The target was a HEPN domain-containing protein from Nitrospirota.

Target sequence: MTDEAIPKEIARALEVLGLTLPVTTEDLERAKRVQLYTWNPARYANLTNNPKKYMEAYKKAEEMTSLVEASYALLCAVLVPDDTPDNSSPL

The starting design was a minibinder of 78 residues: SNRARLLRSLIRLIRRKIREFKEAKRRLKRILKYEVPKIGSGMERFFAMRAYRRKIARAQIIIDALKRILASLQRQLQ

Backbone model:
Amino acid sequence: MTDEAIPKEIARALEVLGLTLPVTTEDLERAKRVQLYTWNPARYANLTNNPKKYMEAYKKAEEMTSLVEASYALLCAVLVPDDTPDNSSPL
Amino acid sequence: SNRARLLRSLIRLIRRKIREFKEAKRRLKRILKYEVPKIGSGMERFFAMRAYRRKIARAQIIIDALKRILASLQRQLQ
């Protein structure tokens, strides 16, 4: 039995992707695609005829997209066994 | 102990990942500073600037999160 507490940052990243441990690389990639679709800015184009509210929604979608991408990269860095890190950017 | 050995192993991994993301961020900053300004089209240059700035910001978010995880692991060793 493990007595380790999941670090807050890992728990938050899992929550952003809608995942629970254990996760595979495939789970991470699928969740990333689902969340990026959910926050796709194009999905907000028809929700308002108010330019200010549209810009606010678009900014929110960009923030969430960044968060999804950061969450995915963090979880890959920490949870996925690595075949050899090199200069290839996870970004 | 096995717990202490595990914690030290995780700390080494997190430090390595921090270094890797810092290197990636530096590479992106160099591109933003030296390559993007050479783009002739003003519109293409603007979108490239925005894209690299977003990637740099994302790298910083990841580095900050990794540093918080590292600090937590180091406290558990004490």

The site was a mostly helical surface of the target. Ala70, Ala73, Leu74 and Ala77 formed a nonpolar strip, with Pro7 and Ile10 beside it and Pro90 and Leu91 contributed by the C-terminal loop. Around these lay the acidic residues Glu9, Glu62, Glu69 and Asp82. The binder faced this site with two helices. All structures and binding changes here came from computed predictions of each variant's interface, not from measurement.

## Design 1: Met49→Arg + Arg58→Ala

Met49→Arg + Arg58→Ala, both in the binder's second helix, was predicted to bind worse than the starting design. Met49 had made no consistent contact with the target, whereas Arg58 had rested against target Glu69 and Ala70. The variant could not be placed reliably on the target, so its new contacts were unknown. Shortening residue 58 was the more direct change to the interface, but the loss could not be assigned to either substitution alone.

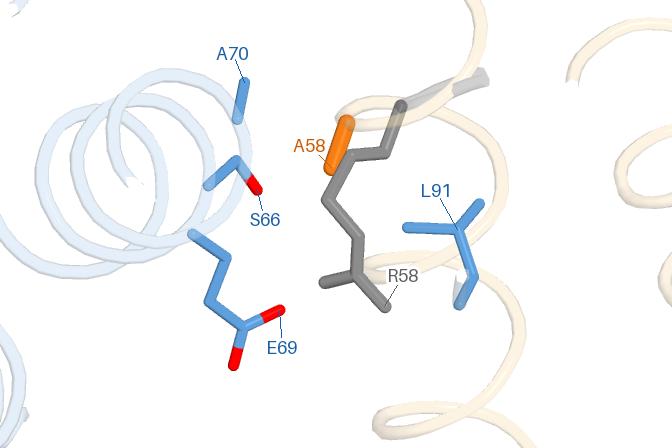
Binder Arg58→Ala, with the old side chain in gray, the new one in orange, and target Ser66, Glu69, Ala70 and Leu91 in blue. Throughout, dashed lines are the polar contacts of just the one model drawn; some don't hold up in repeat predictions, and the text doesn't count them.

## Design 2: Phe21→Asn

Phe21→Asn, in the first helix, was predicted to be very harmful relative to the starting design. The phenyl ring had lain against target Ala73, Pro90 and Leu91, bridging the helical strip and the C-terminal loop. With asparagine, no dependable complex emerged. A small polar amide was probably a poor replacement for a broad hydrophobic ring among these nonpolar side chains.

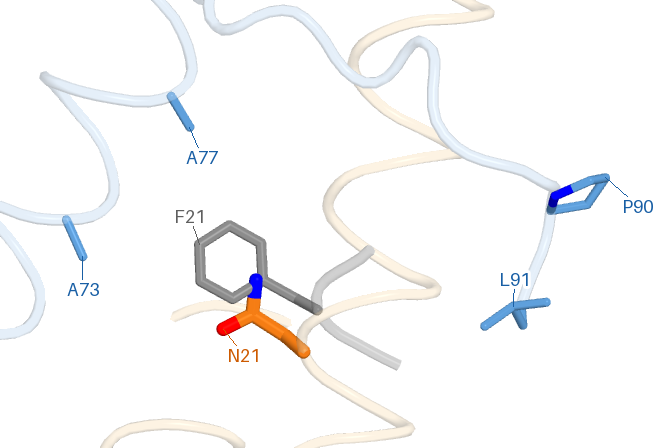
Binder Phe21→Asn with target Ala73, Ala77, Pro90 and Leu91.

## Design 3: Glu20→Gln

Glu20→Gln, in the first helix, was predicted to be helpful, and this design replaced the start as the current lead. Glu20 had only grazed target Pro85, and Gln20 made similarly faint contact with target Asp82 and Asp86. Glutamine has nearly the shape of glutamate without its negative charge, so the gain may have come from easing repulsion near this acidic loop.

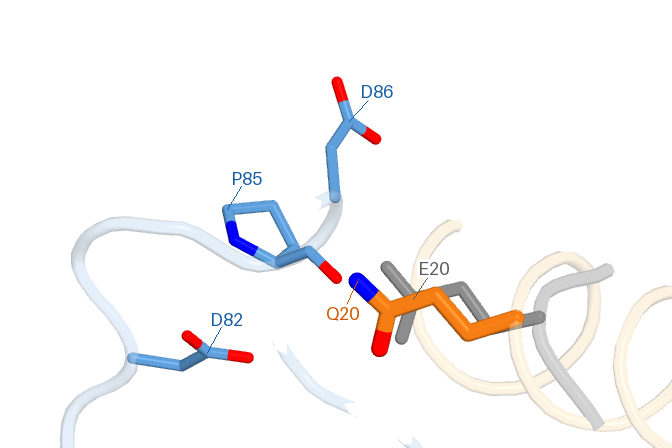
Binder Glu20→Gln with target Asp82, Pro85 and Asp86.

## Design 4: Arg50→Tyr

With Arg50→Tyr in the second helix, the binder was predicted to bind far worse than the current lead. Arg50 had formed a salt bridge with target Glu62, while the tyrosine variant had no trustworthy bound arrangement. Tyrosine can donate a hydrogen bond but carries no positive charge, which made the missing ion pair a likely cause.

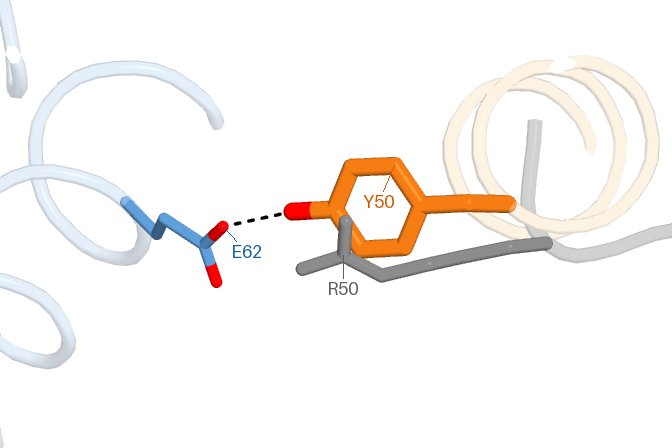
Binder Arg50→Tyr with target Glu62.

## Design 5: Arg58→Ala

Arg58→Ala, this time alone, was predicted to be very harmful to the current lead. The arginine had lain against target Glu69 and Ala70, and without it the binder's position became uncertain. In this sequence background, a methyl group apparently could not stand in for the long, positively charged side chain. The result also suggested that Arg58→Ala had contributed to the loss in design 1.

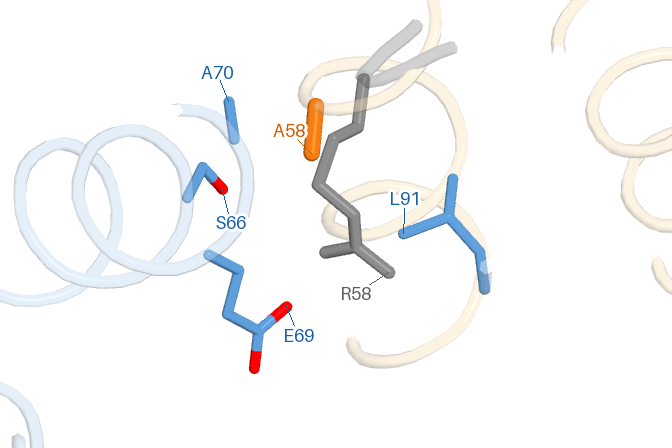
Binder Arg58→Ala with target Ser66, Glu69, Ala70 and Leu91.

## Design 6: Gln20→Arg

Gln20→Arg was predicted to be harmful, so the current lead kept its glutamine. Where Gln20 had only brushed target Asp82 and Asp86, Arg20 formed salt bridges with both. These contacts looked favorable and did not explain the outcome. Exposed ion pairs can cost as much in lost hydration and flexibility as they return, which may be why neutral glutamine ranked above both charged residues.

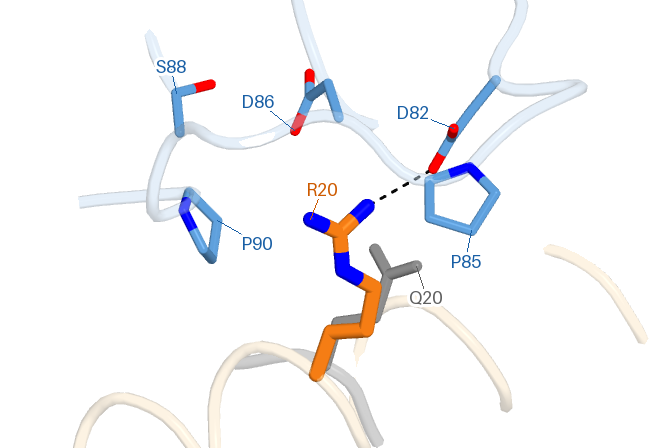
Binder Gln20→Arg with target Asp82, Pro85, Asp86, Ser88 and Pro90.

## Design 7: Ala59→Leu

The design carrying Ala59→Leu, in the second helix, was predicted to bind worse than the current lead. Ala59 had sat against target Leu91. Despite being larger, Leu59 kept no regular contact with the target, and binder Phe21 also lost its contact with Leu91. The alanine may have left room for the target's terminal residue, which the bulkier leucine then crowded out.

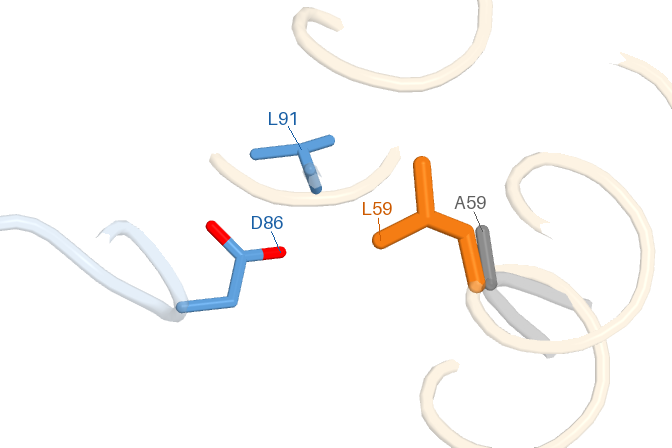
Binder Ala59→Leu with target Asp86 and Leu91.

## Design 8: Arg58→Pro

Arg58→Pro was predicted to be harmful and was not kept. Pro58 retained the arginine's contacts with target Glu69 and Ala70 and added Ser66. Elsewhere, binder Gln20 met target Pro90, binder Ile61 met target Ala70, and binder Arg54 formed a hydrogen bond to target Tyr58. The added contacts did not account for a loss. Proline lacks the backbone amide hydrogen that a helix relies on, so strain in the second helix was one possible reason.

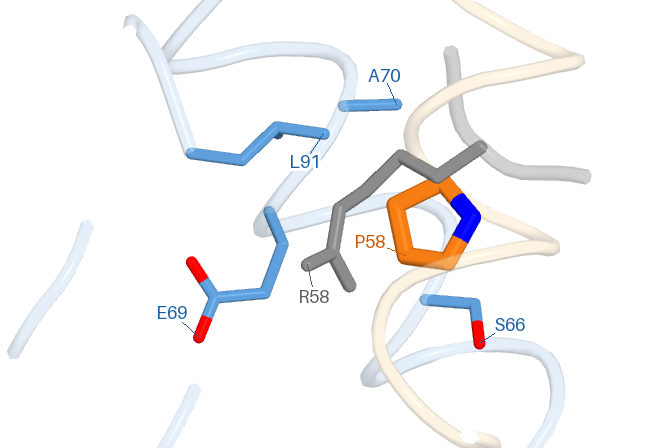
Binder Arg58→Pro with target Ser66, Glu69, Ala70 and Leu91.

## Design 9: Ile69→Tyr

Ile69→Tyr, late in the second helix, was predicted to bind far worse than the current lead. Ile69 had nestled against target Pro7, Glu9 and Ile10, but no reliable placement was found for the tyrosine variant. This patch seemed to suit a compact aliphatic side chain, and a long, rigid ring with a polar tip may not have fitted.

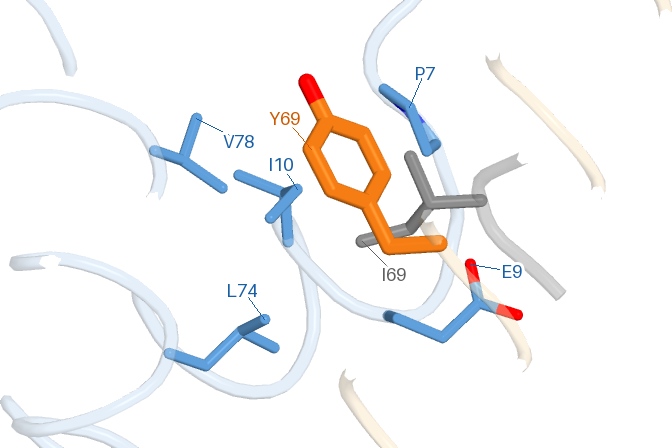
Binder Ile69→Tyr with target Pro7, Glu9, Ile10, Leu74 and Val78.

## Design 10: Leu13→Trp + Ile69→Trp

Together, Leu13→Trp + Ile69→Trp were predicted to be very harmful. In the current lead, Leu13 of the first helix had lightly touched target Ala77 and Val78, and Ile69 had covered target Pro7, Glu9 and Ile10. The new complex was too uncertain to interpret. Excess bulk at position 69 would agree with the tyrosine result, although the effects of the two tryptophans could not be separated.

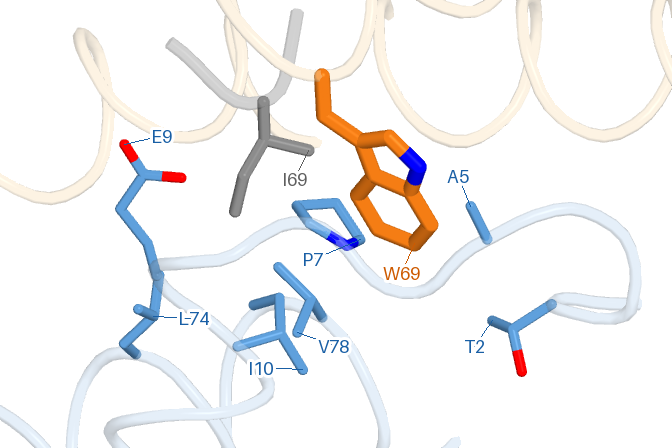
Binder Ile69→Trp with target residues including Pro7, Glu9, Ile10, Leu74 and Val78.

## Design 11: Arg16→Met

Arg16→Met, in the first helix, was predicted to be harmful. Arg16 had formed a salt bridge with target Asp82 in the current lead, and the methionine variant gave no well-defined complex. Methionine preserves much of arginine's length and flexibility but is neutral, which pointed to charge as the useful feature here.

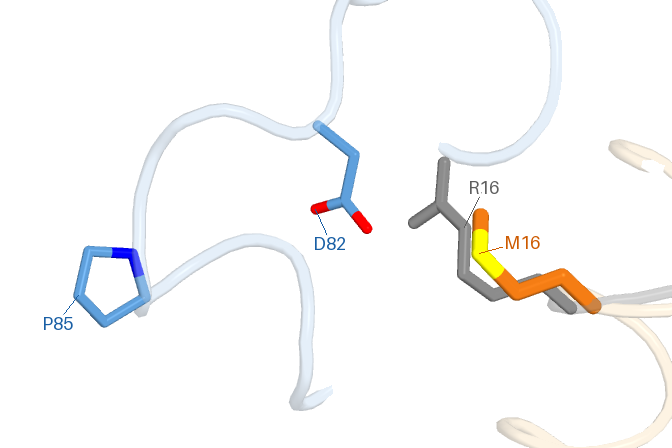
Binder Arg16→Met with target Asp82 and Pro85.

## Design 12: Arg16→Trp

With Arg16→Trp, the binder was again predicted to bind worse than the current lead. This substitution also removed the charge that had paired with target Asp82, and left the binding geometry unresolved. Neither a flexible nonpolar chain nor a large aromatic ring had matched arginine, strengthening the inference that the salt bridge mattered.

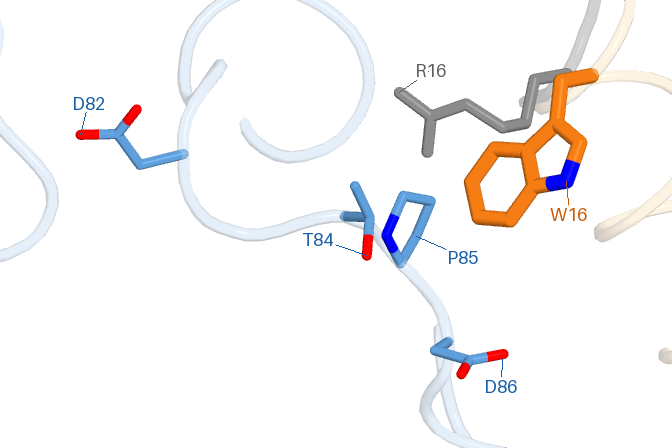
Binder Arg16→Trp with target Asp82, Thr84, Pro85 and Asp86.

## Design 13: Phe21→Tyr + Arg50→Lys

Phe21→Tyr + Arg50→Lys was predicted to bind far worse than the current lead. There, Phe21 had contacted target Ala77, Pro90 and Leu91, and Arg50 had paired with target Glu62. Although both substitutions were conservative, the variant could not be positioned with any certainty. Tyrosine may have brought a hydroxyl into a nonpolar space, and lysine's shorter reach may have weakened the salt bridge. Either or both could have been responsible.

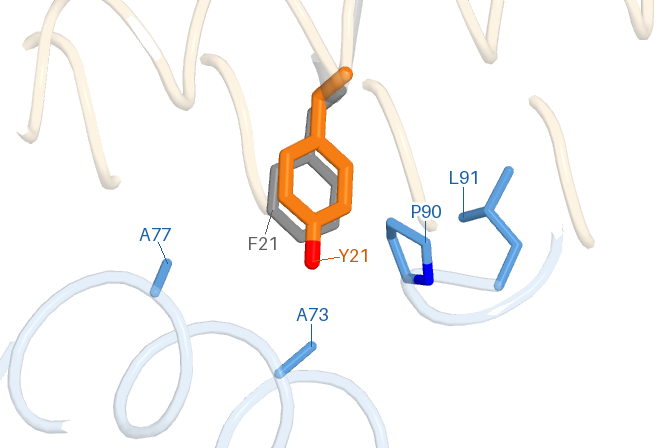
Binder Phe21→Tyr with target Ala73, Ala77, Pro90 and Leu91.

## Design 14: Ile62→Val

Ile62→Val, in the second helix, was predicted to be very helpful, and it joined Gln20 in the current lead. Ile62 had contacted target Ala70, whereas Val62 reached both Ala70 and Leu74. Binder Phe21 meanwhile lost its contact with target Leu91. Valine keeps isoleucine's branched, hydrophobic character with one carbon fewer, which may have let the helix settle more closely onto the target's nonpolar strip.

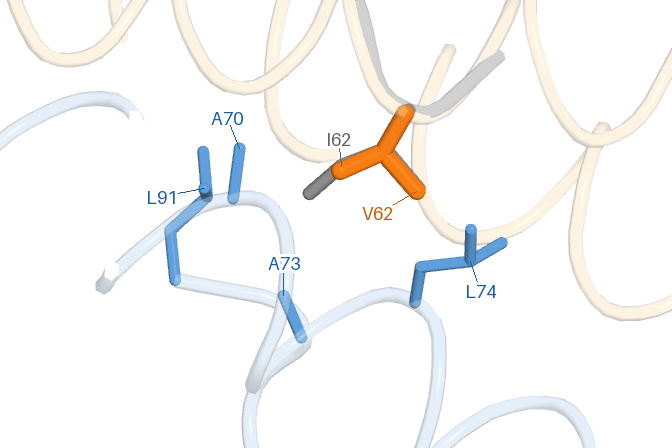
Binder Ile62→Val with target Ala70, Ala73, Leu74 and Leu91.

## Design 15: Glu23→Arg

Glu23→Arg, in the first helix, was predicted to be harmless, ranking about level with the current lead, and was not carried forward. Glu23 had no lasting contact with the target, while Arg23 formed a salt bridge with target Asp86. Binder Lys17 also gained packing against target Asp82, and binder Phe21 regained target Leu91. As at position 20, a new ion pair with the acidic loop brought no predicted benefit, and the contacts did not show why.

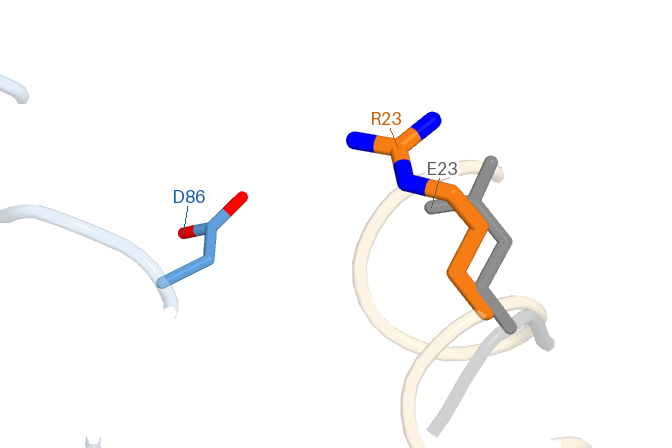
Binder Glu23→Arg with target Asp86.

## Design 16: Arg58→Ala + Arg68→Gly

Arg58→Ala + Arg68→Gly, both in the second helix, was predicted to bind better and became the current lead. In the preceding lead, Arg58 had rested only on target Glu69, but Ala58 fitted against Ser66, Glu69, Ala70 and Leu91. Arg68 had lain along target Glu9 and formed a salt bridge with it, whereas Gly68 scarcely reached that residue. Binder Phe21 recovered target Leu91, and binder Arg27 gained hydrogen bonds to target Ser89 and the backbone of Leu91.

Arg58→Ala alone had been predicted to be very harmful in design 5, so its effect appeared to depend on its companions. Val62, Gly68 or both may have allowed a closer approach in which alanine fitted well. Neither new substitution was tested alone on the Val62 background, so the gain belonged to the pair.

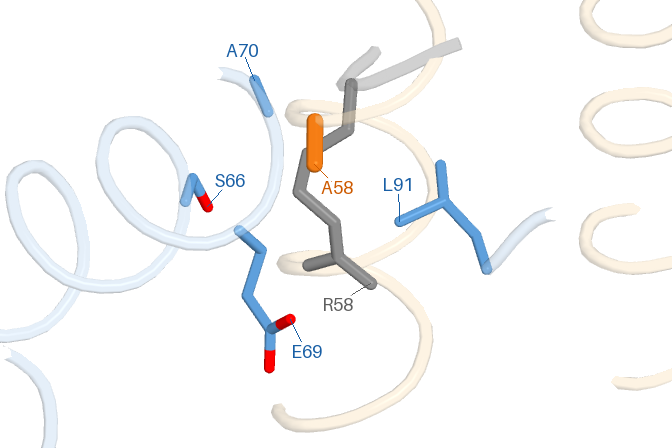
Binder Arg58→Ala with target Ser66, Glu69, Ala70 and Leu91.

## The best design and what the predictions favored

Design 16 ranked best overall and was predicted to bind far better than the start, with a confidently modelled interface. It carried Glu20→Gln + Arg58→Ala + Ile62→Val + Arg68→Gly.

Final sequence: SNRARLLRSLIRLIRRKIRQFKEAKRRLKRILKYEVPKIGSGMERFFAMRAYRRKIAAAQIVIDALKGILASLQRQLQ

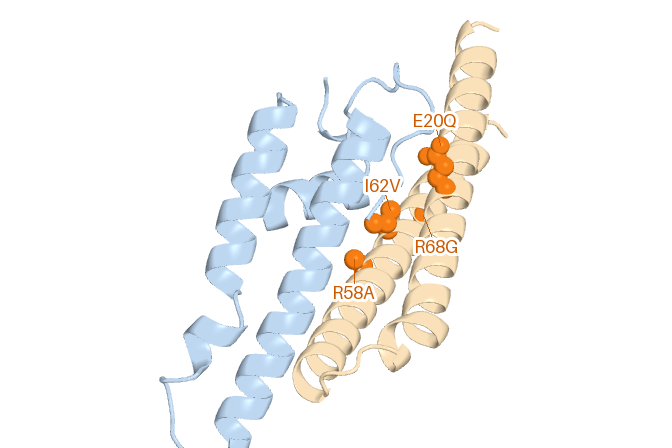
The whole final complex, with the target in pale blue, the binder in pale orange, and side chains that differ from the start as orange spheres.

The predictions favored a closely fitted nonpolar center. On the binder's first helix, this meant phenylalanine at position 21, against target Ala73, Ala77, Pro90 and Leu91. On the second, it meant modest aliphatic side chains: alanine at 59, valine at 62 against target Ala70 and Leu74, and isoleucine at 69 against target Pro7, Glu9 and Ile10. Binder Ala24, Ile61, Ala65 and Leu66 extended this surface but were never varied. Alanine at 58 was favored only alongside Val62 and Gly68.

Around that center, the predictions favored arginine at binder positions 16 and 50, facing target Asp82 and Glu62 respectively, and neutral glutamine at 20. Binder Lys17 and Arg54 added salt bridges to the same acids, and Arg27 hydrogen-bonded to the target's C-terminal loop, though none of these was tested by substitution. Extra arginines at 20 or 23 offered no predicted gain. The changes to avoid, by these predictions, were a small polar residue at 21, more bulk at 59, aromatic rings at 69, proline at 58, and loss of the positive charge at 16 or 50.